Biochemist: The target is a manganese transport regulator from Actinomycetaceae: MSEASSDYSTVVEDILKLVWSAEEAGRDGVKPKDIGEHMGVVPSTTTENVQRLVRQGLVTHEPYGRVRLTEQGRGVALGMVRRHRLLETYLHEALGFSWDEVHEEAEILEHAVSERLLNRLDKVLGYPTRDPHGDPIPRADGSSDEIPGAPLDTLPVGNGGEVERLPDRDPQALRAWEEAGLVPGAHVVVRASEAGGIVVSLEDGQMVHIKDTQASGIIVRG

The starting binder is a nanobody: QVQLQESGGGLVQAGGSLRLSCTTSGFTVGVHLMSWFRQAPGEEREFVGEIRGVGGTLRYADSVKGRFTISRDNAKNTFYLQMNSLKTEDTAVYYCARGRGGFGYGRSRYYDPWGQGTQVTVSS

Structure prediction before any mutation:
């Protein structure tokens, strides 16, 4: 039995969050190669990290297989996701960071923030259920809301609705989208489906091209 | 639970002044984007002005610049609209609203929640 206090290393927490994110997206865990690439480390270091996580009871990994969360590992990961998304929300709403800047800041802060501080942030924000990108913020008990709507890439031309969530992995795209008004709450209509992406129109008539890889992550509610 | 409630509306003569209040509960007014909108009879809601974040950055619609002032009192969790030099064209229901996820752009679509509204009537 691990007597893990709040002392999990940054490396441990980052790997667990990475595996959780893959599972949230519907994938069956994460390949060790992808962990190594994400962490910027060589294969031998990746193997050591994964073996340590297995010994700690946080992940499972069969030879030649993917790394998957255990129930204990999922609990740690969910706590990190909650920290990350609450910090992003505070940085954006209270401190005026742009929504393309908040991810990097939250990555730094989430490993140090105390539960006491986090609960105070939650309270002053009014217990938000969504972060600036529309992603669900897990509650302290681990529950979270579903995002209503459907992926943009499933909508026929001429259909549209209100944007509920956008992917946050491309800062350049986020800056361009905000400049166009393509943020949570925007109303969009699909105008074209073409090689490499989807074209939408906003209420003011602006046209925005959205890459295929991003369109599946934009959730629209009709 | 998050709630907003406007008060302070009423009848006032042109050239007069009125102060509206928006009392909030369930969140800290000083950390959010807070905006005033108004809706004249037969028209869509129109952005009036806003105060954003801890820094208290202010923005106003051109039609009210120099006449209206937004402020807040964080100890009372209340946000205000001081309206001076009122014109008959200022007659409307006034709403306070919070910017959804910190985004506003002066478009009503980006705000949630909204107050119930308070009537301001400016007589000539």
């Amino acid at each position: 039995m691990s007597e893990a206090s709040s002392d999990y290393s940054t490396v441990v927490e980052d790997i667990l969050k990475l595996v959780w994110s893959a599972e949230e997206a519907g994938r069956d865990g994460v390949k060790p190669k992808d962990i190594g690439e994400h962490m910027g480390v060589v294969p031998s270091t990746t193997t050591e990290n994964v073996q340590r996580l297995v010994r700690q009871g946080l992940v499972t990994h069969e030879p030649y297989g993917r790394v998957r969360l255990t129930e204990q590992g999922r609990g740690v990961a969910l706590g990190m996701v909650r920290r990350h998304r609450l910090l992003e929300t505070y940085l954006h709403e209270a401190l005026g960071f742009s929504w393309d800047e908040v991810h990097e800041e939250a990555e730094i802060l989430e490993h140090a923030v105390s539960e006491r501080l986090l609960n105070r942030l939650d309270k002053v924000l009014g217990y938000p259920t969504r972060d600036p990108h529309g992603d669900p913020i897990p509650r302290a008990d681990g529950s979270s809301d579903e995002i209503p709507g459907a992926p943009l890439d499933t909508l026929p031309v001429g259909n549209g609705g209100e944007v509920e969530r956008l992917p946050d992995r491309d800062p350049q795209a986020l800056r361009a989208w905000e400049e166009a008004g393509l943020v949570p709450g925007a109303h969009v209509v699909v105008r074209a489906s073409e090689a490499g992406g989807i074209v939408v129109s906003l209420e003011d008539g602006q046209m925005v091209h959205i890459k295929d890889t991003q369109a599946s992550g934009i959730i629209v509610r009709g | 639970q998050v709630q907003l409630q406007e008060s302070g509306g009423g009848l006032v003569q042109a050239g007069g002044s009125l102060r509206l209040s928006c009392t909030t509960s369930g969140f800290t007014v000083g950390v959010h984007l807070m905006s005033w909108f108004r809706q004249a009879p037969g028209e869509e809601r129109e952005f009036v002005g806003e105060i954003r974040g801890v820094g208290g950055t202010l923005r106003y619609a051109d039609s009210v610049k120099g006449r209206f002032t937004i402020s807040r009192d964080n100890a009372k969790n209340t946000f205000y609209l001081q309206m001076n030099s009122l014109k008959t064209e200022d007659t409307a229901v006034y709403y306070c609203a919070r910017g959804r996820g910190g985004f506003g752009y002066g478009r009503s679509r980006y705000y949630d929640p909204w107050g119930q509204g308070t009537q301001v009537t400016v007589s000539s």

How does it sit?

Structural biologist: Every structure and outcome here is a computed prediction, with nothing measured at the bench. Numbering runs sequentially along each chain, without an antibody scheme. CDR1 and CDR2 rest against target helix residues Glu93, Ala94, Val124 and Leu125. CDR3 sets Phe103 and Tyr110 around target Val183, while its arginines pair with acidic target side chains.

Biochemist: What does mutating phenylalanine 27 to valine do?

Structural biologist: Phe27, in CDR1, only grazes target Val124, Leu125 and Gly126. The mutation is predicted to improve binding, making this mutant the running best. Valine brushes the same residues, so the contacts don't explain the gain.

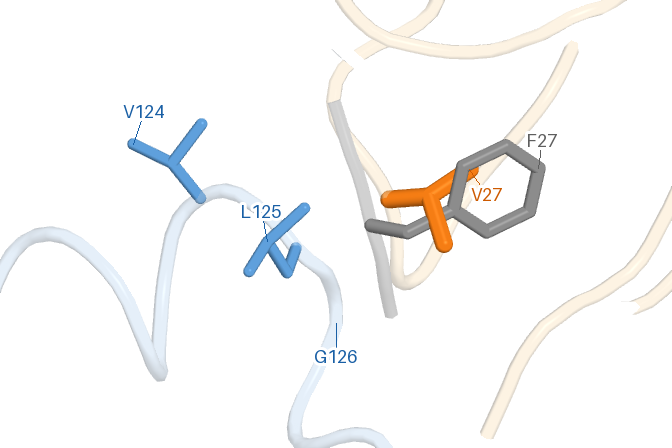
Phenylalanine 27 to valine beside target Val124, Leu125 and Gly126, with the old side chain gray, the new one orange and target residues blue. Throughout, dashed lines are the polar contacts of just the one model drawn; only those that persist from model to model count as bonds in the text.

Biochemist: And valine 54 to leucine with glycine 101 to asparagine?

Structural biologist: Val54, in CDR2, lies against target Ala94, their backbones hydrogen-bonded. In CDR3, Gly101's backbone bonds to target His92. The predicted effect is positive, and both mutations carry forward. Leu54 keeps valine's contacts, Asn101 trades His92 for packing against target Pro184, and binder Gly102 gains a backbone hydrogen bond to target Glu93. The rearranged CDR3 contacts may help, but neither mutation is tested alone.

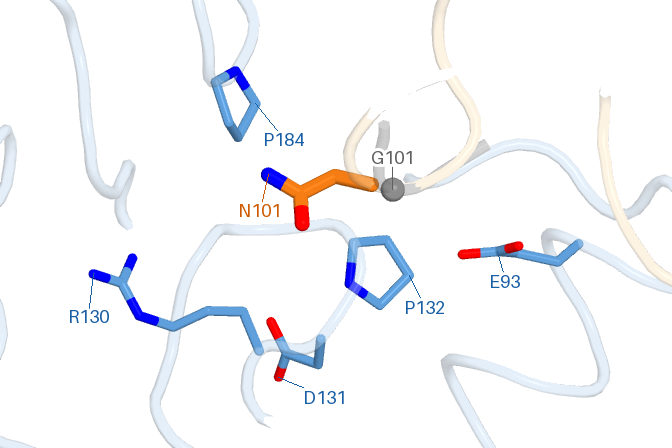
Glycine 101 to asparagine, with target Glu93, Asp131 and Pro184.

Biochemist: What about valine 27 to phenylalanine plus glycine 30 to serine?

Structural biologist: Val27 skims target residues 124 to 126, and Gly30, also in CDR1, has no lasting partner. Predicted binding is essentially unchanged, so the running best stands. Phe27 and Ser30 stay similarly detached, though binder Asn101 gains a hydrogen bond to target Asp131's backbone. Valine's earlier advantage doesn't show in this combination.

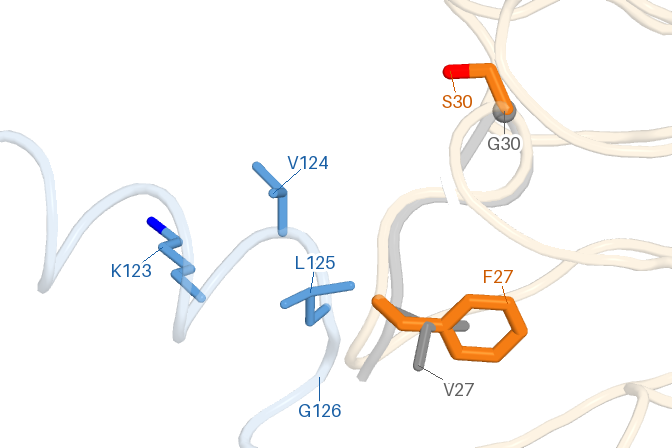
Valine 27 to phenylalanine and glycine 30 to serine, near target Val124, Leu125 and Gly126.

Biochemist: How about asparagine 101 to arginine with glycine 102 to leucine?

Structural biologist: Asn101 leans on target Pro184, and Gly102's backbone bonds to target Glu93. This mutant is far inferior by the score. It has no reliable placement, so its contacts are unknown. Two bulkier neighbours may crowd the loop, though either could be responsible.

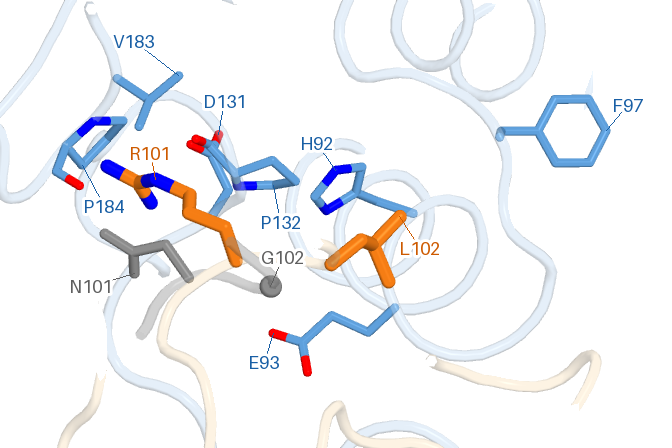
Asparagine 101 to arginine and glycine 102 to leucine, overlaid on the earlier design's pose near target Glu93 and Pro184.

Biochemist: Valine 31 to serine, together with phenylalanine 103 to aspartate?

Structural biologist: Val31, in CDR1, touches target Ala94 and Val124 and bonds to Ala94 backbone to backbone. Phe103 nestles among target His92, Trp99, Glu178, Val183 and Pro184. The pair is predicted to impair binding severely, and no convincing arrangement emerges. Aspartate probably suits that largely nonpolar pocket poorly, especially beside Glu178, but losing valine's packing could also matter.

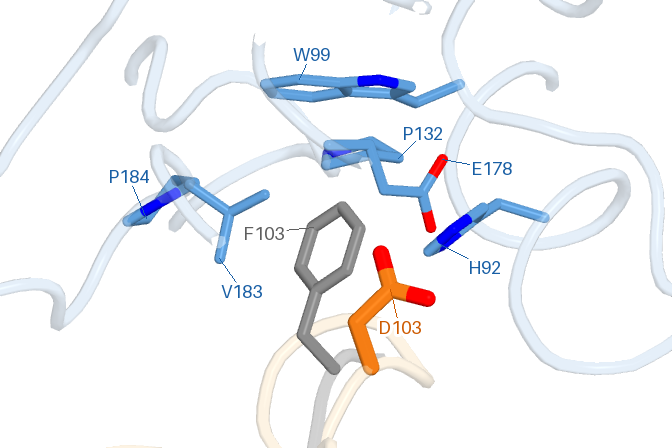
Phenylalanine 103 to aspartate, overlaid on the earlier design's pose among target His92, Trp99, Glu178, Val183 and Pro184.

Biochemist: What happens with arginine 100 to histidine?

Structural biologist: Arg100, in CDR3, forms salt bridges with target Glu162 and Glu164, though it lies near the target's like-charged Arg221. The predicted effect is strongly negative. Histidine finds no stable partner. Binder Thr28 loses its backbone bond to target Val124, while Asn101's backbone gains one to target His92. Shorter and mostly neutral, histidine presumably cannot replace the salt bridges.

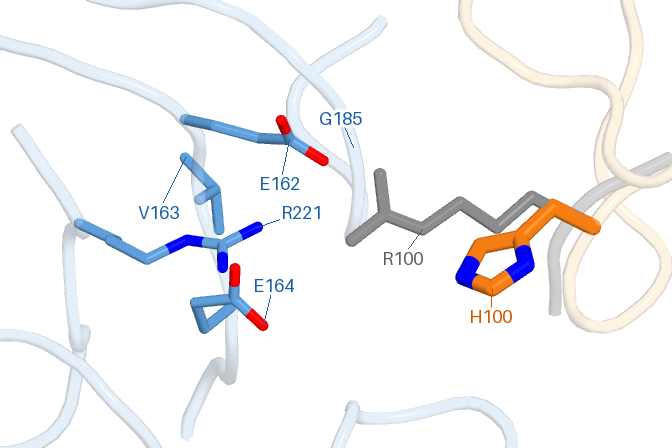
Arginine 100 to histidine, with target Glu162, Glu164 and Arg221.

Biochemist: And tyrosine 105 to arginine?

Structural biologist: Tyr105, in CDR3, rests against target Glu178 and hydrogen-bonds to it. The mutant is superior by the score and becomes the running best. Arg105 bonds to Glu178's backbone and contacts target Gly181, while binder Asn101 bonds to target Asp131's backbone. A long, positive hydrogen-bond donor plausibly suits this acidic helix end, although no salt bridge appears.

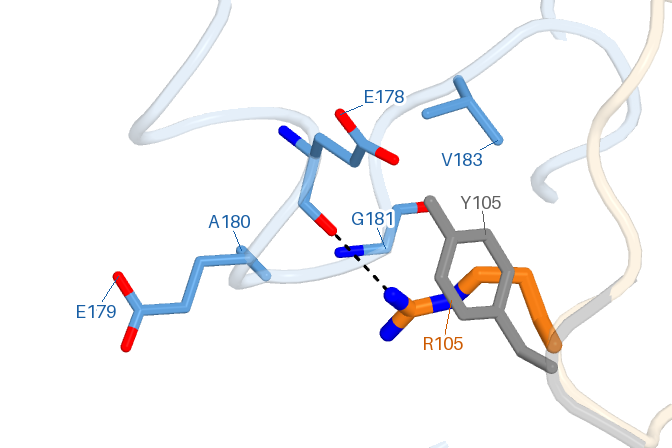
Tyrosine 105 to arginine, with target Glu178, Glu179 and Gly181.

Biochemist: What of valine 27 to alanine with arginine 100 to tyrosine?

Structural biologist: Val27 now sits against target Gly126, and Arg100 pairs with target Glu162. Together the mutations are predicted to impair binding. Ala27 makes only glancing contact, and Tyr100 lies on target Pro184 and Gly185. Binder Asn101 loses Pro184, while binder Val31 and Arg109 gain packing against target Leu125 and Glu203, respectively. That may not repay the lost salt bridge, but the two mutations' effects can't be separated.

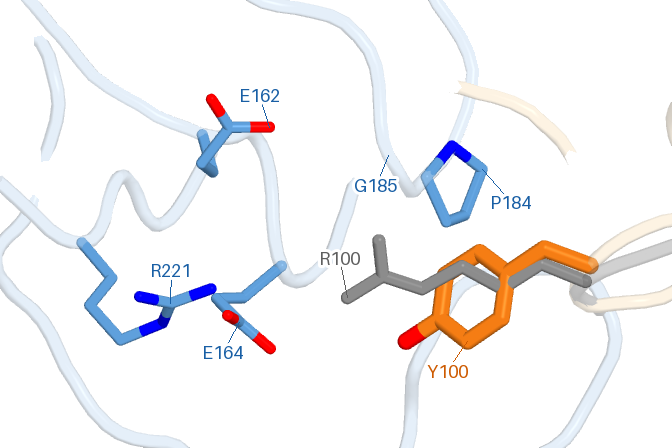
Arginine 100 to tyrosine, with target Glu162, Pro184 and Gly185.

Biochemist: Arginine 107 to proline?

Structural biologist: Arg107, in CDR3, makes a salt bridge with target Glu203. Here the predicted effect is negative. Proline hardly reaches Glu203, and binder Asn101 loses its bond to target Asp131. Losing the charge is a likely cause, perhaps compounded by proline's rigidity.

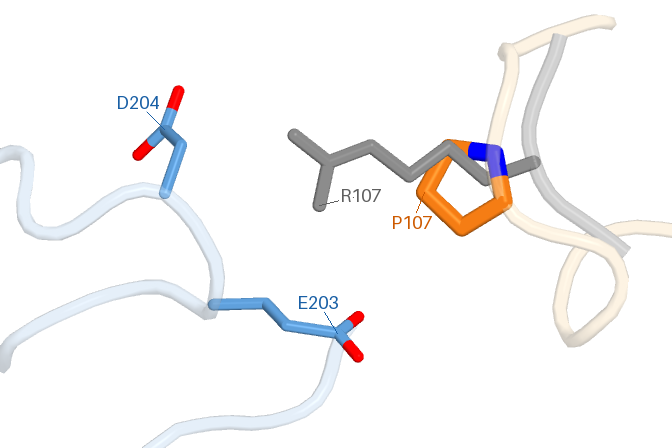
Arginine 107 to proline, with target Glu203 and Asp204.

Biochemist: How does tyrosine 110 to lysine fare?

Structural biologist: Tyr110 covers target Val183, Gly185 and Ala186 and hydrogen-bonds to target Gly181's backbone. By the score, lysine is greatly inferior, and the mutant cannot be placed with confidence. This loop surface probably needs a broad ring, which a flexible charged chain cannot imitate.

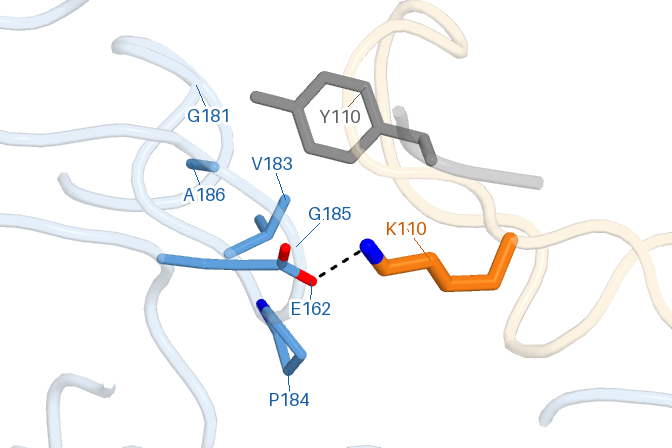
Tyrosine 110 to lysine, with target Gly181, Val183, Gly185 and Ala186.

Biochemist: And valine 27 to asparagine?

Structural biologist: Val27 touches target Gly126. The predicted effect is about neutral, so valine stays. Asn27 holds no consistent contact. Binder Thr28 and Val31 lose their backbone bonds to target Val124 and Ala94, while binder Arg100 picks up target Gly185. Position 27 seems fairly tolerant, though the contacts leave unclear why those losses cost so little.

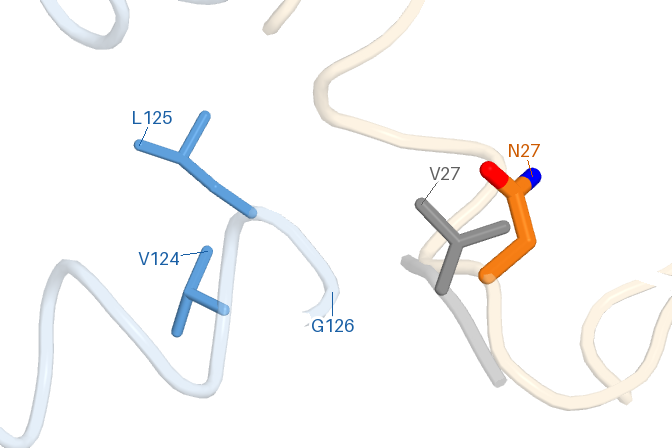
Valine 27 to asparagine, with target Val124, Leu125 and Gly126.

Biochemist: What about arginine 107 to glycine?

Structural biologist: Arg107 pairs with target Glu203 in the running best. Glycine is predicted to impair binding, and it keeps no hold on the target. Since flexible glycine and rigid proline both fall short, the missing salt bridge is the simplest shared explanation.

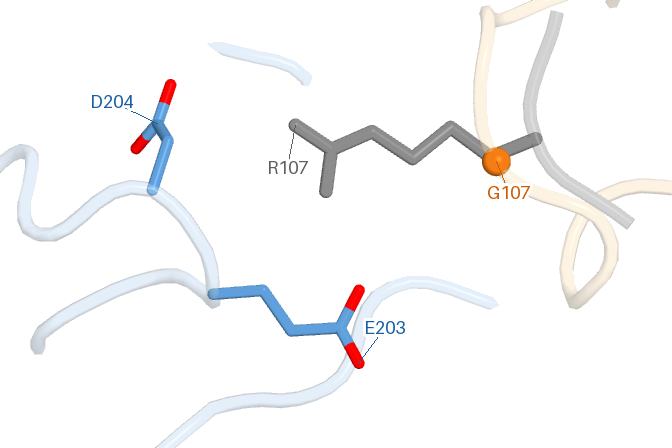
Arginine 107 to glycine, with target Glu203 and Asp204.

Biochemist: Glycine 53 to threonine plus arginine 105 to lysine?

Structural biologist: Gly53, in CDR2, lightly brushes target Glu93 and Ala94, while Arg105 engages target Glu178 and Gly181. The mutant is inferior by the score. Thr53 presses against Ala94, and Lys105 keeps the bond to Glu178's backbone but loses Gly181. Arginine's flat end may fit better, or threonine may crowd CDR2.

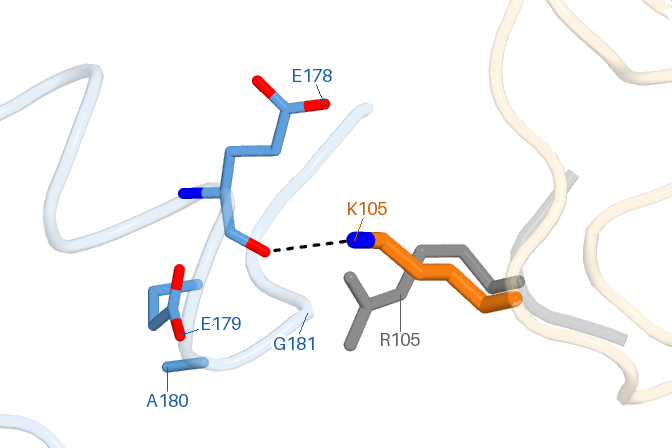
Arginine 105 to lysine, with target Glu178 and Gly181.

Biochemist: And glycine 102 to alanine?

Structural biologist: Gly102 bonds through its backbone to target Glu93. The predicted effect is negative. Alanine touches Glu93 without that bond, and binder Thr28, Val31 and Asn101 lose hydrogen bonds to the target's backbone. Even a methyl group may shift the fit here, consistent with the mutant carrying Leu102.

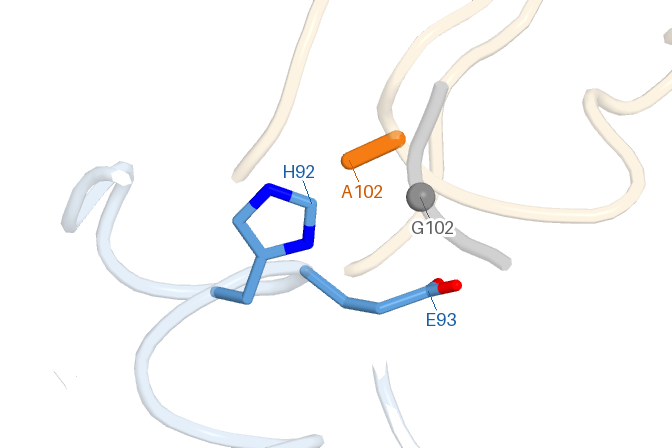
Glycine 102 to alanine, with target His92 and Glu93.

Biochemist: Which design is best overall?

Structural biologist: The one combining phenylalanine 27 to valine, valine 54 to leucine, glycine 101 to asparagine and tyrosine 105 to arginine. It is far superior to the start by the score, with a confidently predicted interface.

Its sequence is: QVQLQESGGGLVQAGGSLRLSCTTSGVTVGVHLMSWFRQAPGEEREFVGEIRGLGGTLRYADSVKGRFTISRDNAKNTFYLQMNSLKTEDTAVYYCARGRNGFGRGRSRYYDPWGQGTQVTVSS

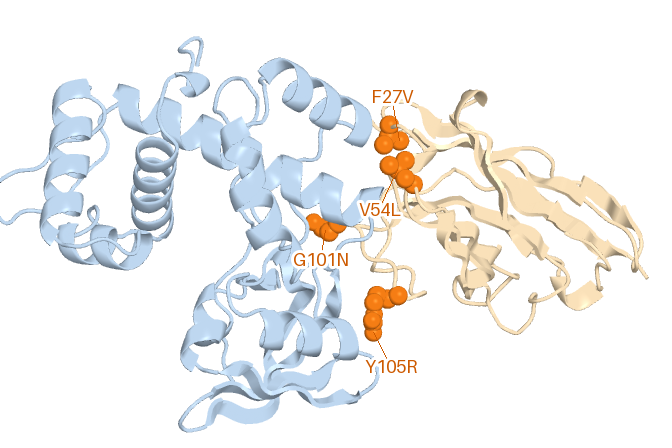
The whole final complex, with the target pale blue, the binder pale orange and side chains that differ from the start as orange spheres.

Biochemist: So what does this target want from a binder?

Structural biologist: The predictions favor a CDR3 with aromatic rings around target Val183: Tyr110 and probably Phe103, which is changed only in a double mutant. They favor arginines at 100 and 107 for salt bridges to target Glu162 and Glu203, and at 105 beside target Glu178 and Gly181. Glycine suits 102, next to a hydrogen-bonding Asn101. Binder Thr28, Val31 and Leu54 supply packing and backbone bonds at target Val124 and Ala94, while position 27 is more forgiving. Avoid swapping the rings at 103 and 110 for charged side chains, removing those arginines, or adding bulk at 102.